User: The target is a septum formation protein from Microbacteriaceae, possibly a single domain of it: MPTTTQRGLTPLAATASLMFGLFALTGCSVLDTVMPKDEAVRDDKTSEVTEAGQADVFTIAVGDCFNDVDAEEISEVPVVPCDQPHDYEAYSAFDLAGDEFPGDEAVTQQAGDGCTPPFAEFNGVSYDDSTLYLGYLLPTEDSWTQQDDREVLCYIYEENVQTTGTLKGAAR

The starting minibinder is: QNSKSSSNDRRLYFPMLIEYIDENGEIQEAPFGVPDPKKLTDEEIIRMFSEEYGVPEPNIKVKK

Predicted structure:
């Protein structure tokens, strides 16, 4: 082979370098979302998350979008703006009644009873007829007894994929 | 590191709906919580249910 691809000027693969340049420039945004070190930022008026970050688990509210944590009992979750990819969206919340902790089984049963009807209102199709899934953020015995935690937070998710945008009215 | 069962923790819970055949040959449904359904296959969930409740795996189906 004589001299090189340079002879062919093919290398004006410069077009390819243009694509590489654009691709590289967006990396900063990815780093911020992938490795949040700081607390999330919320709009002062609406409380909507405007910059991704960690949030105290007791501050997660209806309308928040957040990502999975590899633990069952958690003190913080990574929250993101809902127009960015996320695992979960909080769609309803309610308090459990009573002074004494009812036990984990009773908590999960009451959470199911309370999260299922609002799922239909939020999504537009009932849980039994939906391809979407629900989960709960629950009191533990310790948070119940020591923090007076009573809240069930209901969240909606897609199986095996992230969601971008809200699932409200998705009717799936 | 991990806060151990501290009062500042809340619990993530993911209910699955399991259909199974009981000792009498009758179809039953039960909720079954799993740690992270996004990372589990139906076969893994079935095995977990079987180990916890003693139902043979061929008699178990993940519905949702």
């Amino acid at each position: 082979m004589p001299t090189t691809t340079q002879r062919g000027l093919t290398p004006l693969a410069a077009t390819a370098s243009l694509m590489f340049g654009l691709f590289a420039l967006t990396g900063c945004s990815v780093l911020d979302t992938v490795m949040p070190k700081d607390e999330a930022v919320r709009d002062d008026k609406t409380s909507e998350v405007t910059e991704a970050g960690q949030a105290d688990v007791f501050t997660i509210a209806v309308g928040d979008c957040f990502n999975d944590v590899d633990a069952e009992e958690i003190s913080e979750v990574p929250v993101v703006p809902c127009d960015q990819p996320h695992d979960y969206e909080a769609y309803s919340a309610f308090d459990l009644a009573g002074d004494e902790f009812p036990g984990d089984e009773a908590v999960t049963q009451q959470a199911g009873d309370g999260c299922t009807p609002p799922f239909a209102e939020f999504n537009g199709v009932s849980y039994d007829d939906s391809t979407l899934y629900l989960g709960y953020l629950l009191p533990t015995e310790d948070s119940w007894t020591q923090q007076d935690d009573r809240e069930v937070l209901c969240y909606i998710y897609e199986e095996n994929v992230q969601t971008t945008g809200t699932l409200k009215g998705a009717a799936r | 590191q991990n806060s151990k069962s501290s009062s500042n923790d809340r619990r993530l819970y993911f209910p699955m709906l399991i259909e199974y055949i009981d000792e009498n040959g009758e179809i039953q449904e039960a909720p079954f919580g799993v740690p992270d359904p996004k990372k589990l296959t139906d076969e893994e969930i079935i095995r977990m249910f079987s180990e916890e409740y003693g139902v043979p795996e061929p008699n178990i189906k993940v519905k949702k």

Reply: All structures and outcomes discussed here are model predictions, not experimental findings.

User: What happens when the binder has aspartate in place of Arg11, asparagine in place of Pro15 and tyrosine in place of Pro31?

Reply: This candidate ranks far better and becomes the incumbent. On the binder's first strand, Asn15 supplies the backbone NH that proline lacks, pairing with target Leu134, and also hydrogen-bonds to Tyr127 and Tyr136. On the second strand, where Pro31 has no lasting contact, Tyr31 lies against target Gly112, Thr116 and Tyr127 and hydrogen-bonds to Asp128. These gains plausibly outweigh losing Arg11's salt bridge to target Asp104, though no substitution is isolated.

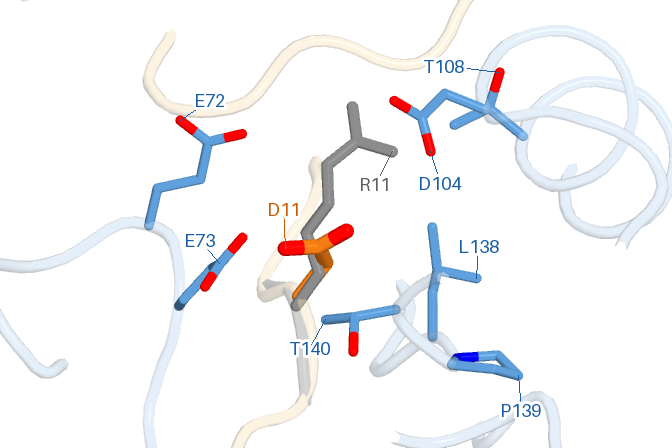
Aspartate (orange) in place of Arg11 (gray), with target residues including Glu73, Asp104 and Leu138 in blue. Only one of the repeated predictions is pictured each time, with dashes for its possible hydrogen bonds; some don't hold up in repeat predictions, and the text doesn't count them.

User: What about lysine in place of Asp9, isoleucine in place of Phe14 and alanine in place of Tyr53?

Reply: The set is predicted to be neutral, so the incumbent stays. Lys9 removes a like-charge pairing with target Glu73, while the smaller Ile14 keeps target Tyr157 but loses Tyr88 and Tyr155. Ala53 gives up only a marginal contact. Gains and losses may cancel.

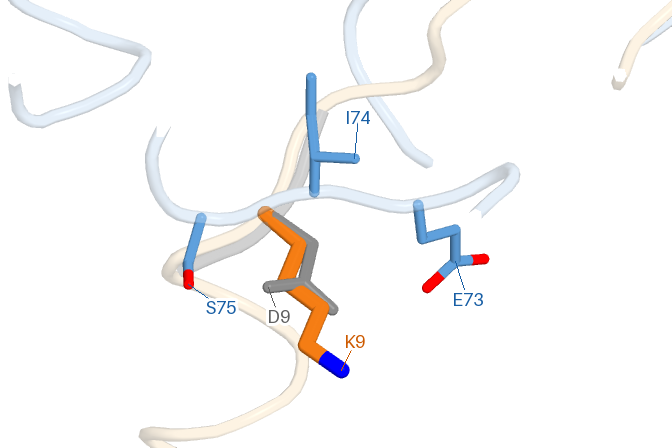
Lysine in place of Asp9, beside target Glu73, Ile74 and Ser75.

User: Tryptophan in place of Gly33 and tyrosine in place of Glu52?

Reply: The pair underperforms badly in silico. Gly33 only grazes target Thr108 and Tyr136, whereas tryptophan presses against Glu105, Thr108 and Gln109. Tyr52, on the binder's helix, hydrogen-bonds to target Glu105. Yet binder Leu12 loses its backbone bond to target Glu72, suggesting that the added bulk disturbs the fit.

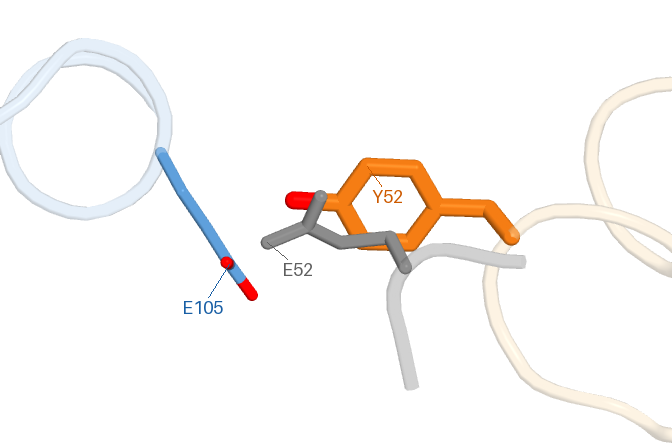
Tyrosine in place of Glu52, beside target Glu105.

User: Proline in place of Ser6 and glycine in place of Asp9?

Reply: The ranking is about level, and neither is kept. Position 6 stays peripheral. Gly9 sheds the negative charge near target Glu73, but also its close contact with Glu73 and Ile74. Leu12's backbone bond disappears here too, so that loss alone need not be costly.

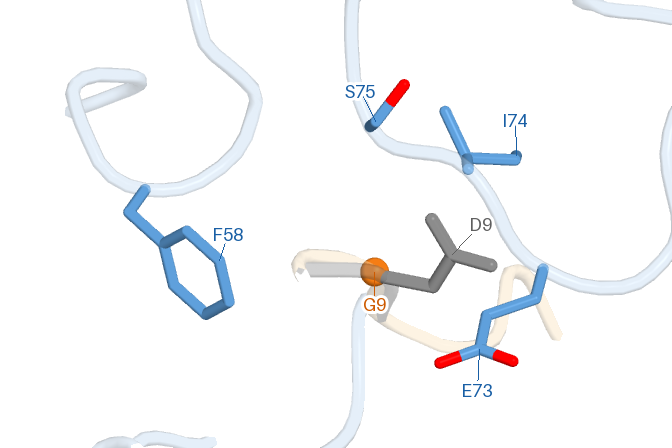
Glycine in place of Asp9, near target Phe58, Glu73 and Ile74.

User: Threonine in place of Tyr31 and asparagine in place of Lys64?

Reply: These are expected to hurt. Of the tyrosine's target partners, little Thr31 retains only Gly112. At the binder's C-terminus, Lys64 hydrogen-bonds to the target backbone at Tyr127, Ser130 and Leu132, while Asn64 bonds only to Tyr127. Shorter reach at either position could be responsible.

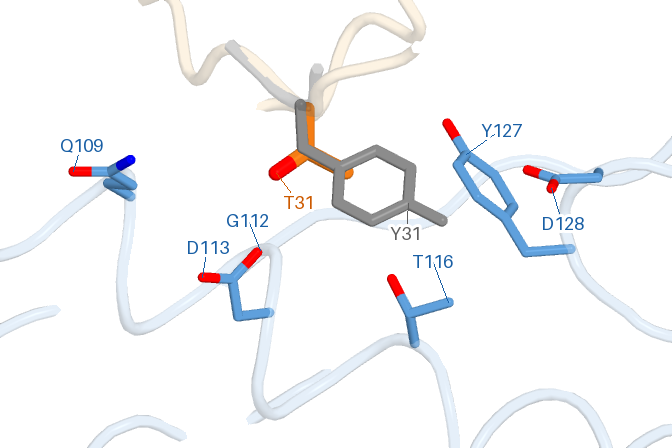
Threonine in place of Tyr31, with target Gly112, Thr116, Tyr127 and Asp128.

User: How does lysine in place of Arg10 fare, with histidine in place of Lys64?

Reply: It ranks worse. Lys10 preserves the loop's nonpolar contacts with target Val57 and Phe58 and its salt bridge to Asp149, but loses the bridge to Glu151. Arginine's broad guanidinium group probably spans those acids better. His64 also forfeits the lysine's hydrogen bonds, so the cost may be shared.

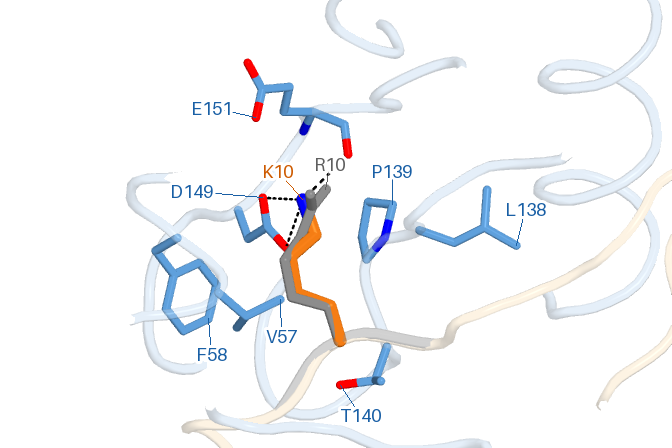
Lysine in place of Arg10, among target Val57, Phe58, Asp149 and Glu151.

User: Phenylalanine in place of Arg10, serine in place of Asp11 and arginine in place of Tyr31?

Reply: Together they are predicted to diminish binding. Phe10 still meets target Val57 and Phe58 but cannot form salt bridges, and Ser11 loses the backbone pairing with target Leu138. Arg31 finds a salt bridge to target Asp113 while abandoning Tyr127 and Asp128. That new charge pair apparently cannot cover the losses.

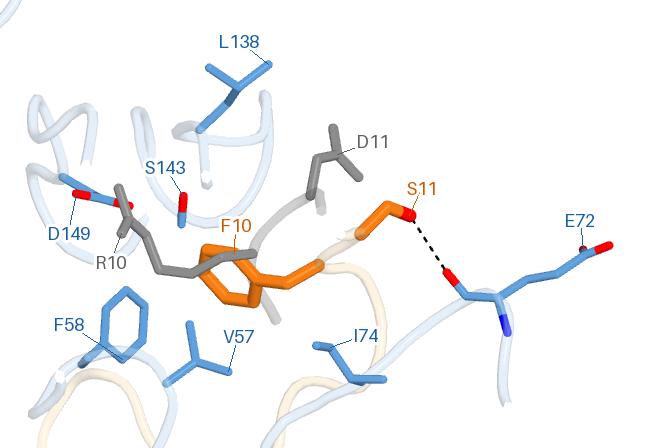
Phenylalanine in place of Arg10 and serine in place of Asp11, near target Phe58, Glu72, Leu138 and Asp149.

User: Glutamine in place of Ser7 and threonine in place of Asn15?

Reply: This candidate underperforms in silico. Gln7 loses the serine's hold on target Asp142 and Gln146. Thr15 keeps the backbone bonds and the hydrogen bond to target Tyr136, but not asparagine's side-chain bond to Tyr127. Either loss could matter.

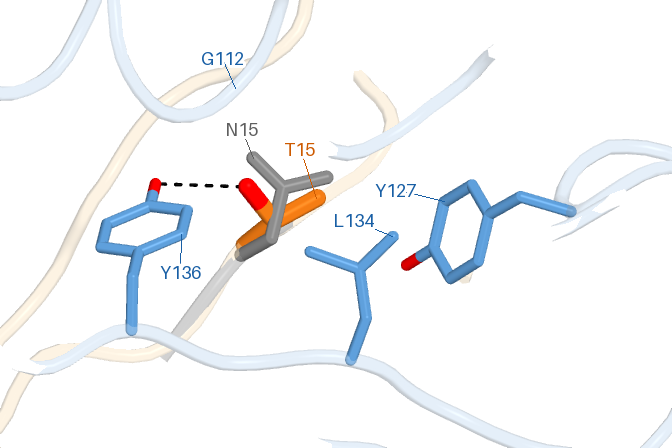
Threonine in place of Asn15, with target Tyr127, Leu134 and Tyr136.

User: Phenylalanine in place of Asn15 and leucine in place of Tyr53?

Reply: The prediction is strongly deleterious. Phe15 cannot make asparagine's side-chain hydrogen bonds. It also reaches target Gly112, while binder Tyr31 loses Gly112 and Thr116, so the two rings may compete for space. Leu53 sacrifices only a faint contact with target Gln109.

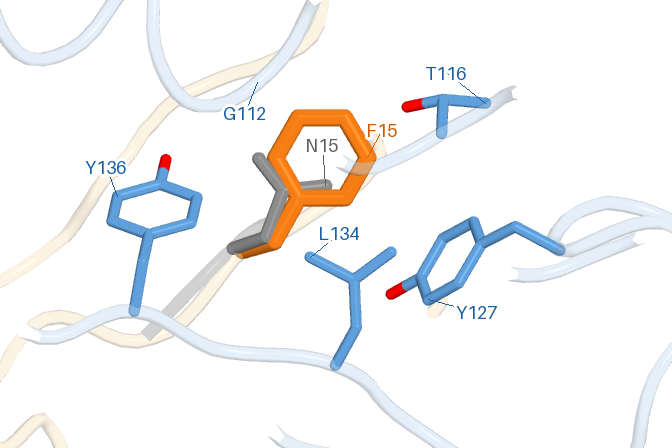
Phenylalanine in place of Asn15, with target Gly112, Thr116, Tyr127 and Tyr136.

User: Leucine in place of Asp9, glutamate in place of Asn15 and arginine in place of Glu52?

Reply: The combination ranks worse. Leu9 and Arg52 remove negative charges near target Glu73 and Glu105, which looks attractive. However, Glu15 lacks the side-chain bond to target Tyr127, and binder Tyr31 slips off target Gly112. A longer, charged residue may suit position 15 poorly.

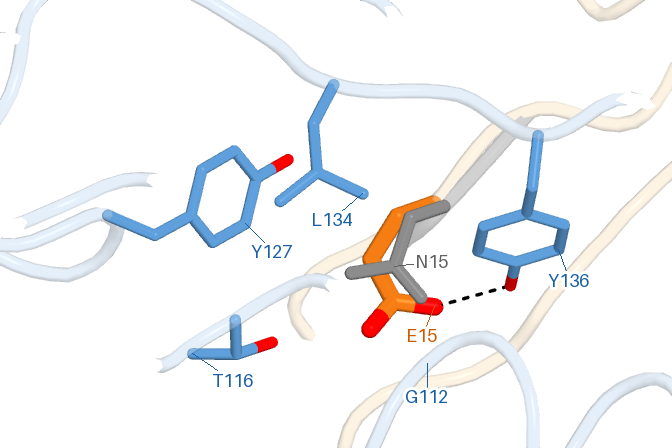
Glutamate in place of Asn15, near target Gly112, Tyr127 and Tyr136.

User: Tyrosine in place of Asp9 and leucine in place of Gly33?

Reply: Predicted binding is sharply diminished. The binder cannot be placed reliably, so contacts offer no explanation. Since both candidates with bulk at position 33 fare badly, crowding there is a reasonable suspicion.

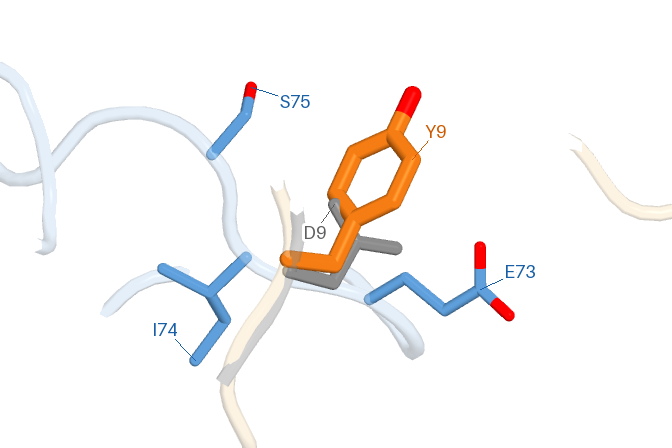
Tyrosine in place of Asp9, with target Glu73, Ile74 and Ser75.

User: What about arginine back in place of Asp11, with tyrosine in place of Pro35?

Reply: This is predicted to be neutral, and the incumbent stands. Arg11 replaces like-charge pairings with salt bridges to target Glu72, Glu73 and Asp104. Tyr35 keeps proline's contact with target Glu72 and adds hydrogen bonds there and at Asp70 and Ala71. The extra contacts bring no evident gain, but the tie hints that Asp11 is not what drives the first candidate's improvement.

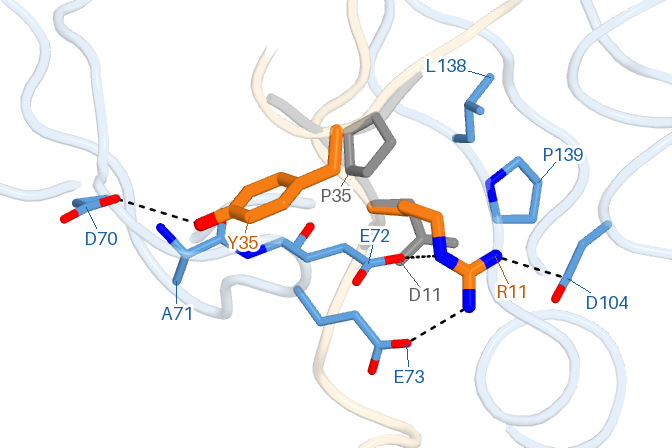
Arginine in place of Asp11 and tyrosine in place of Pro35, near target Asp70, Glu72, Glu73 and Asp104.

User: Threonine in place of Lys39 and asparagine in place of Glu52?

Reply: The ranking hardly moves, and neither carries forward. Lys39's salt bridge to target Asp70 goes, while binder Lys38 gains one to target Asp68, perhaps compensating. Uncharged Asn52 largely withdraws from target Glu105.

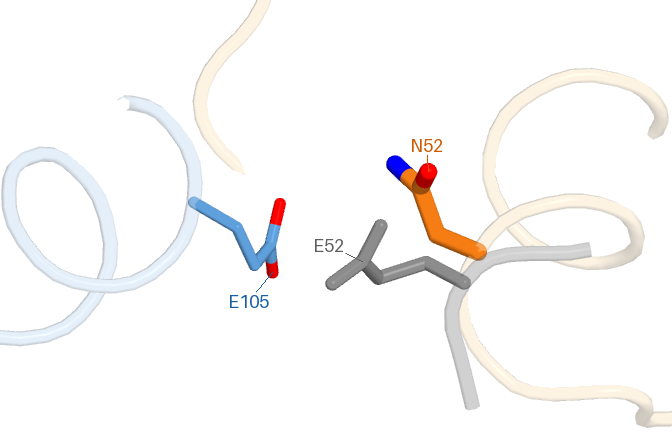
Asparagine in place of Glu52, beside target Glu105.

User: Arginine in place of Asp9, glutamate in place of Asn15 and lysine in place of Glu52?

Reply: They are expected to hurt. Arg9 gains a salt bridge to target Glu73, and Lys52 removes the like charge beside target Glu105. Glu15 bonds to target Thr116 but again lacks the side-chain bond to Tyr127, and binder Tyr31 again loses target Gly112. Better charge matching seems unable to offset glutamate here.

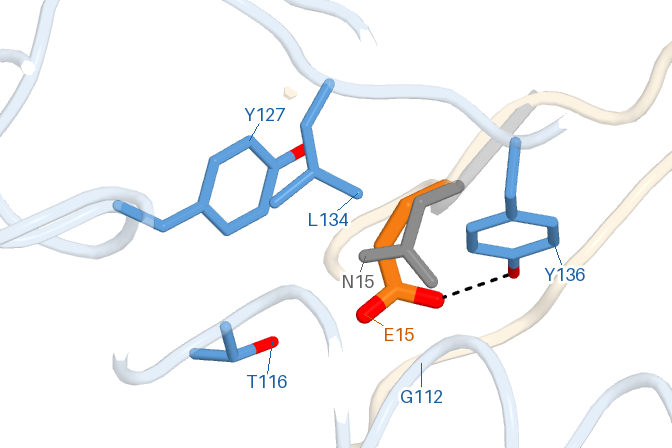
Glutamate in place of Asn15, with target Thr116, Tyr127 and Tyr136.

User: Lysine in place of Gly33 and leucine in place of Lys64?

Reply: This candidate ranks far worse. No dependable binding arrangement emerges, leaving only inference: lysine may crowd position 33, and leucine's side chain cannot donate the hydrogen bonds that Lys64 does.

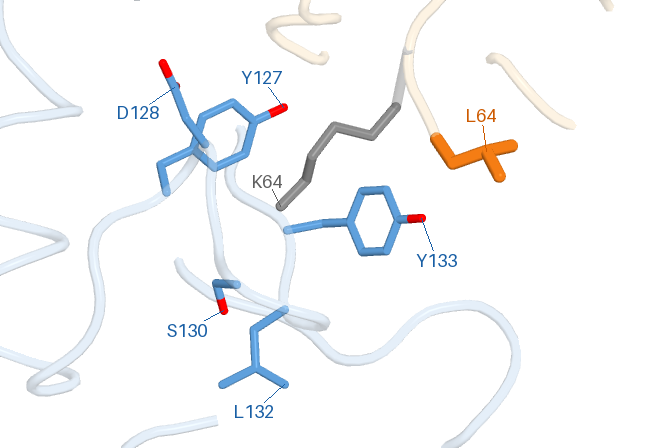
Leucine in place of Lys64, overlaid on the incumbent's pose near target Tyr127, Ser130, Leu132 and Tyr133.

User: Leucine in place of Phe32 and aspartate in place of Glu52?

Reply: In silico it is a draw, so the incumbent remains. Either residue at 32 merely brushes target Tyr136, and Asp52 keeps an acid beside target Glu105. The interface chemistry is little altered.

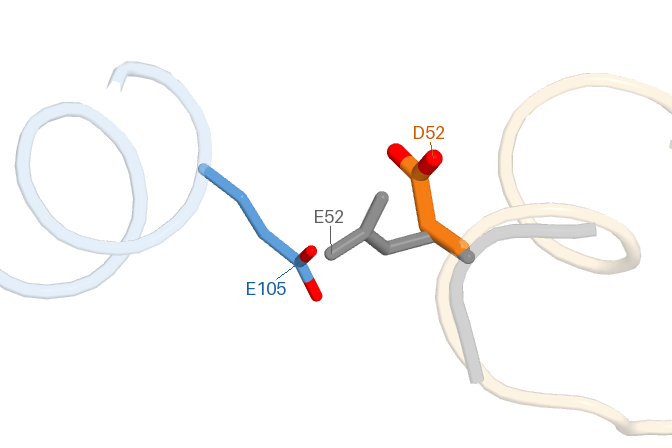
Aspartate in place of Glu52, beside target Glu105.

User: Proline in place of Ser7 and methionine in place of Tyr13?

Reply: The pair is predicted to boost binding, and both enter the incumbent. Pro7 stays against target Asp142 and Gln146 without serine's hydrogen bond, perhaps stiffening the loop. Met13 retains the strand's backbone bonds and its contacts with target Tyr136 and Leu138, trading Thr108 for Glu72. Its flexible side chain may fit more easily. Binder Lys38 also gains a salt bridge to target Asp68. Neither substitution can be credited alone.

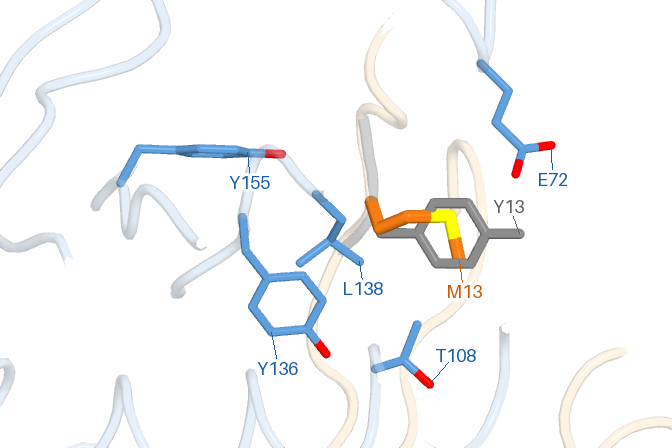
Methionine in place of Tyr13, among target Glu72, Thr108, Tyr136 and Leu138.

User: Serine in place of Glu52 and aspartate in place of Lys64?

Reply: This underperforms the new incumbent in silico. Ser52 only skims target Glu105, while Asp64 loses all the lysine's steady contacts, and binder Leu17 and Tyr31 no longer rest against target Asp128. Position 64 is the likelier cause, since a carboxylate cannot donate hydrogen bonds to backbone carbonyls.

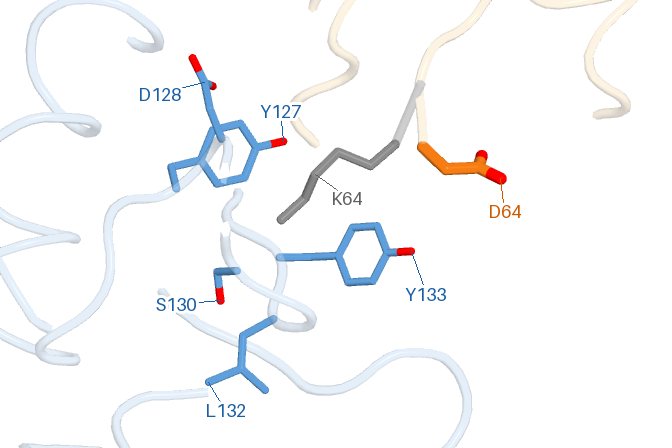
Aspartate in place of Lys64, near target Tyr127, Ser130 and Leu132.

User: Glutamine in place of Arg10, glutamate in place of Asp11 and isoleucine in place of Phe32?

Reply: These are predicted to be highly deleterious. The binder adopts a different pose, in which Gln10 has no stable partner, Glu11 sits near target Glu72 without the backbone bond to Leu138, and Ile32 grazes target Gln109. Losing arginine's ionic and nonpolar contacts together plausibly unseats the loop.

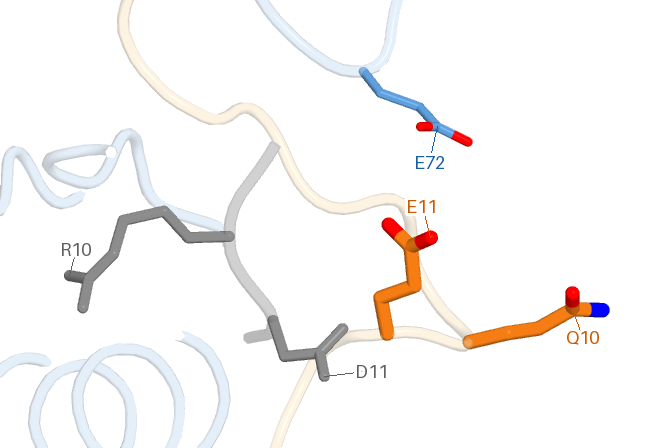
Glutamine in place of Arg10 and glutamate in place of Asp11, near target Glu72, with the incumbent overlaid on the new pose.

User: Which design is best overall?

Reply: The incumbent carrying Pro7, Asp11, Met13, Asn15 and Tyr31 ranks far better than the start and has a confidently predicted interface: QNSKSSPNDRDLMFNMLIEYIDENGEIQEAYFGVPDPKKLTDEEIIRMFSEEYGVPEPNIKVKK

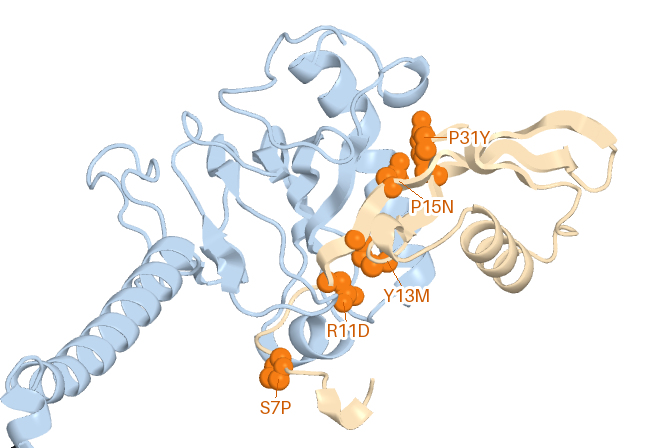
The final complex, with the target pale blue, the binder pale orange and side chains differing from the start as orange spheres.

User: What does this target want from a binder?

Reply: The predictions favor a binder segment, positions 10 to 15, that pairs its backbone with target Ile74, Glu72, Leu138, Tyr136 and Leu134. Arginine suits position 10, lying against target Val57 and Phe58 while bridging Asp149 and Glu151. Hydrophobic residues at 12 to 14 cover target Tyr136, Leu137, Leu138, Tyr155 and Tyr157.

Around target Tyr127, they favor a compact, hydrogen-bonding asparagine at 15, a tyrosine ring at 31 and a lysine at 64 that reaches the target backbone. Proline at 7 and methionine at 13 are favored as a pair.

Because substitutions come in groups, single-position lessons remain inferences. The pattern argues against replacing Arg10 or Lys64, putting a large side chain at Gly33, or placing an aromatic or acidic residue at 15. Positions 9 and 52 appear tolerant, and although the target surface is acidic, adding positive charge at 9, 11 or 52 brings no predicted gain in these candidates.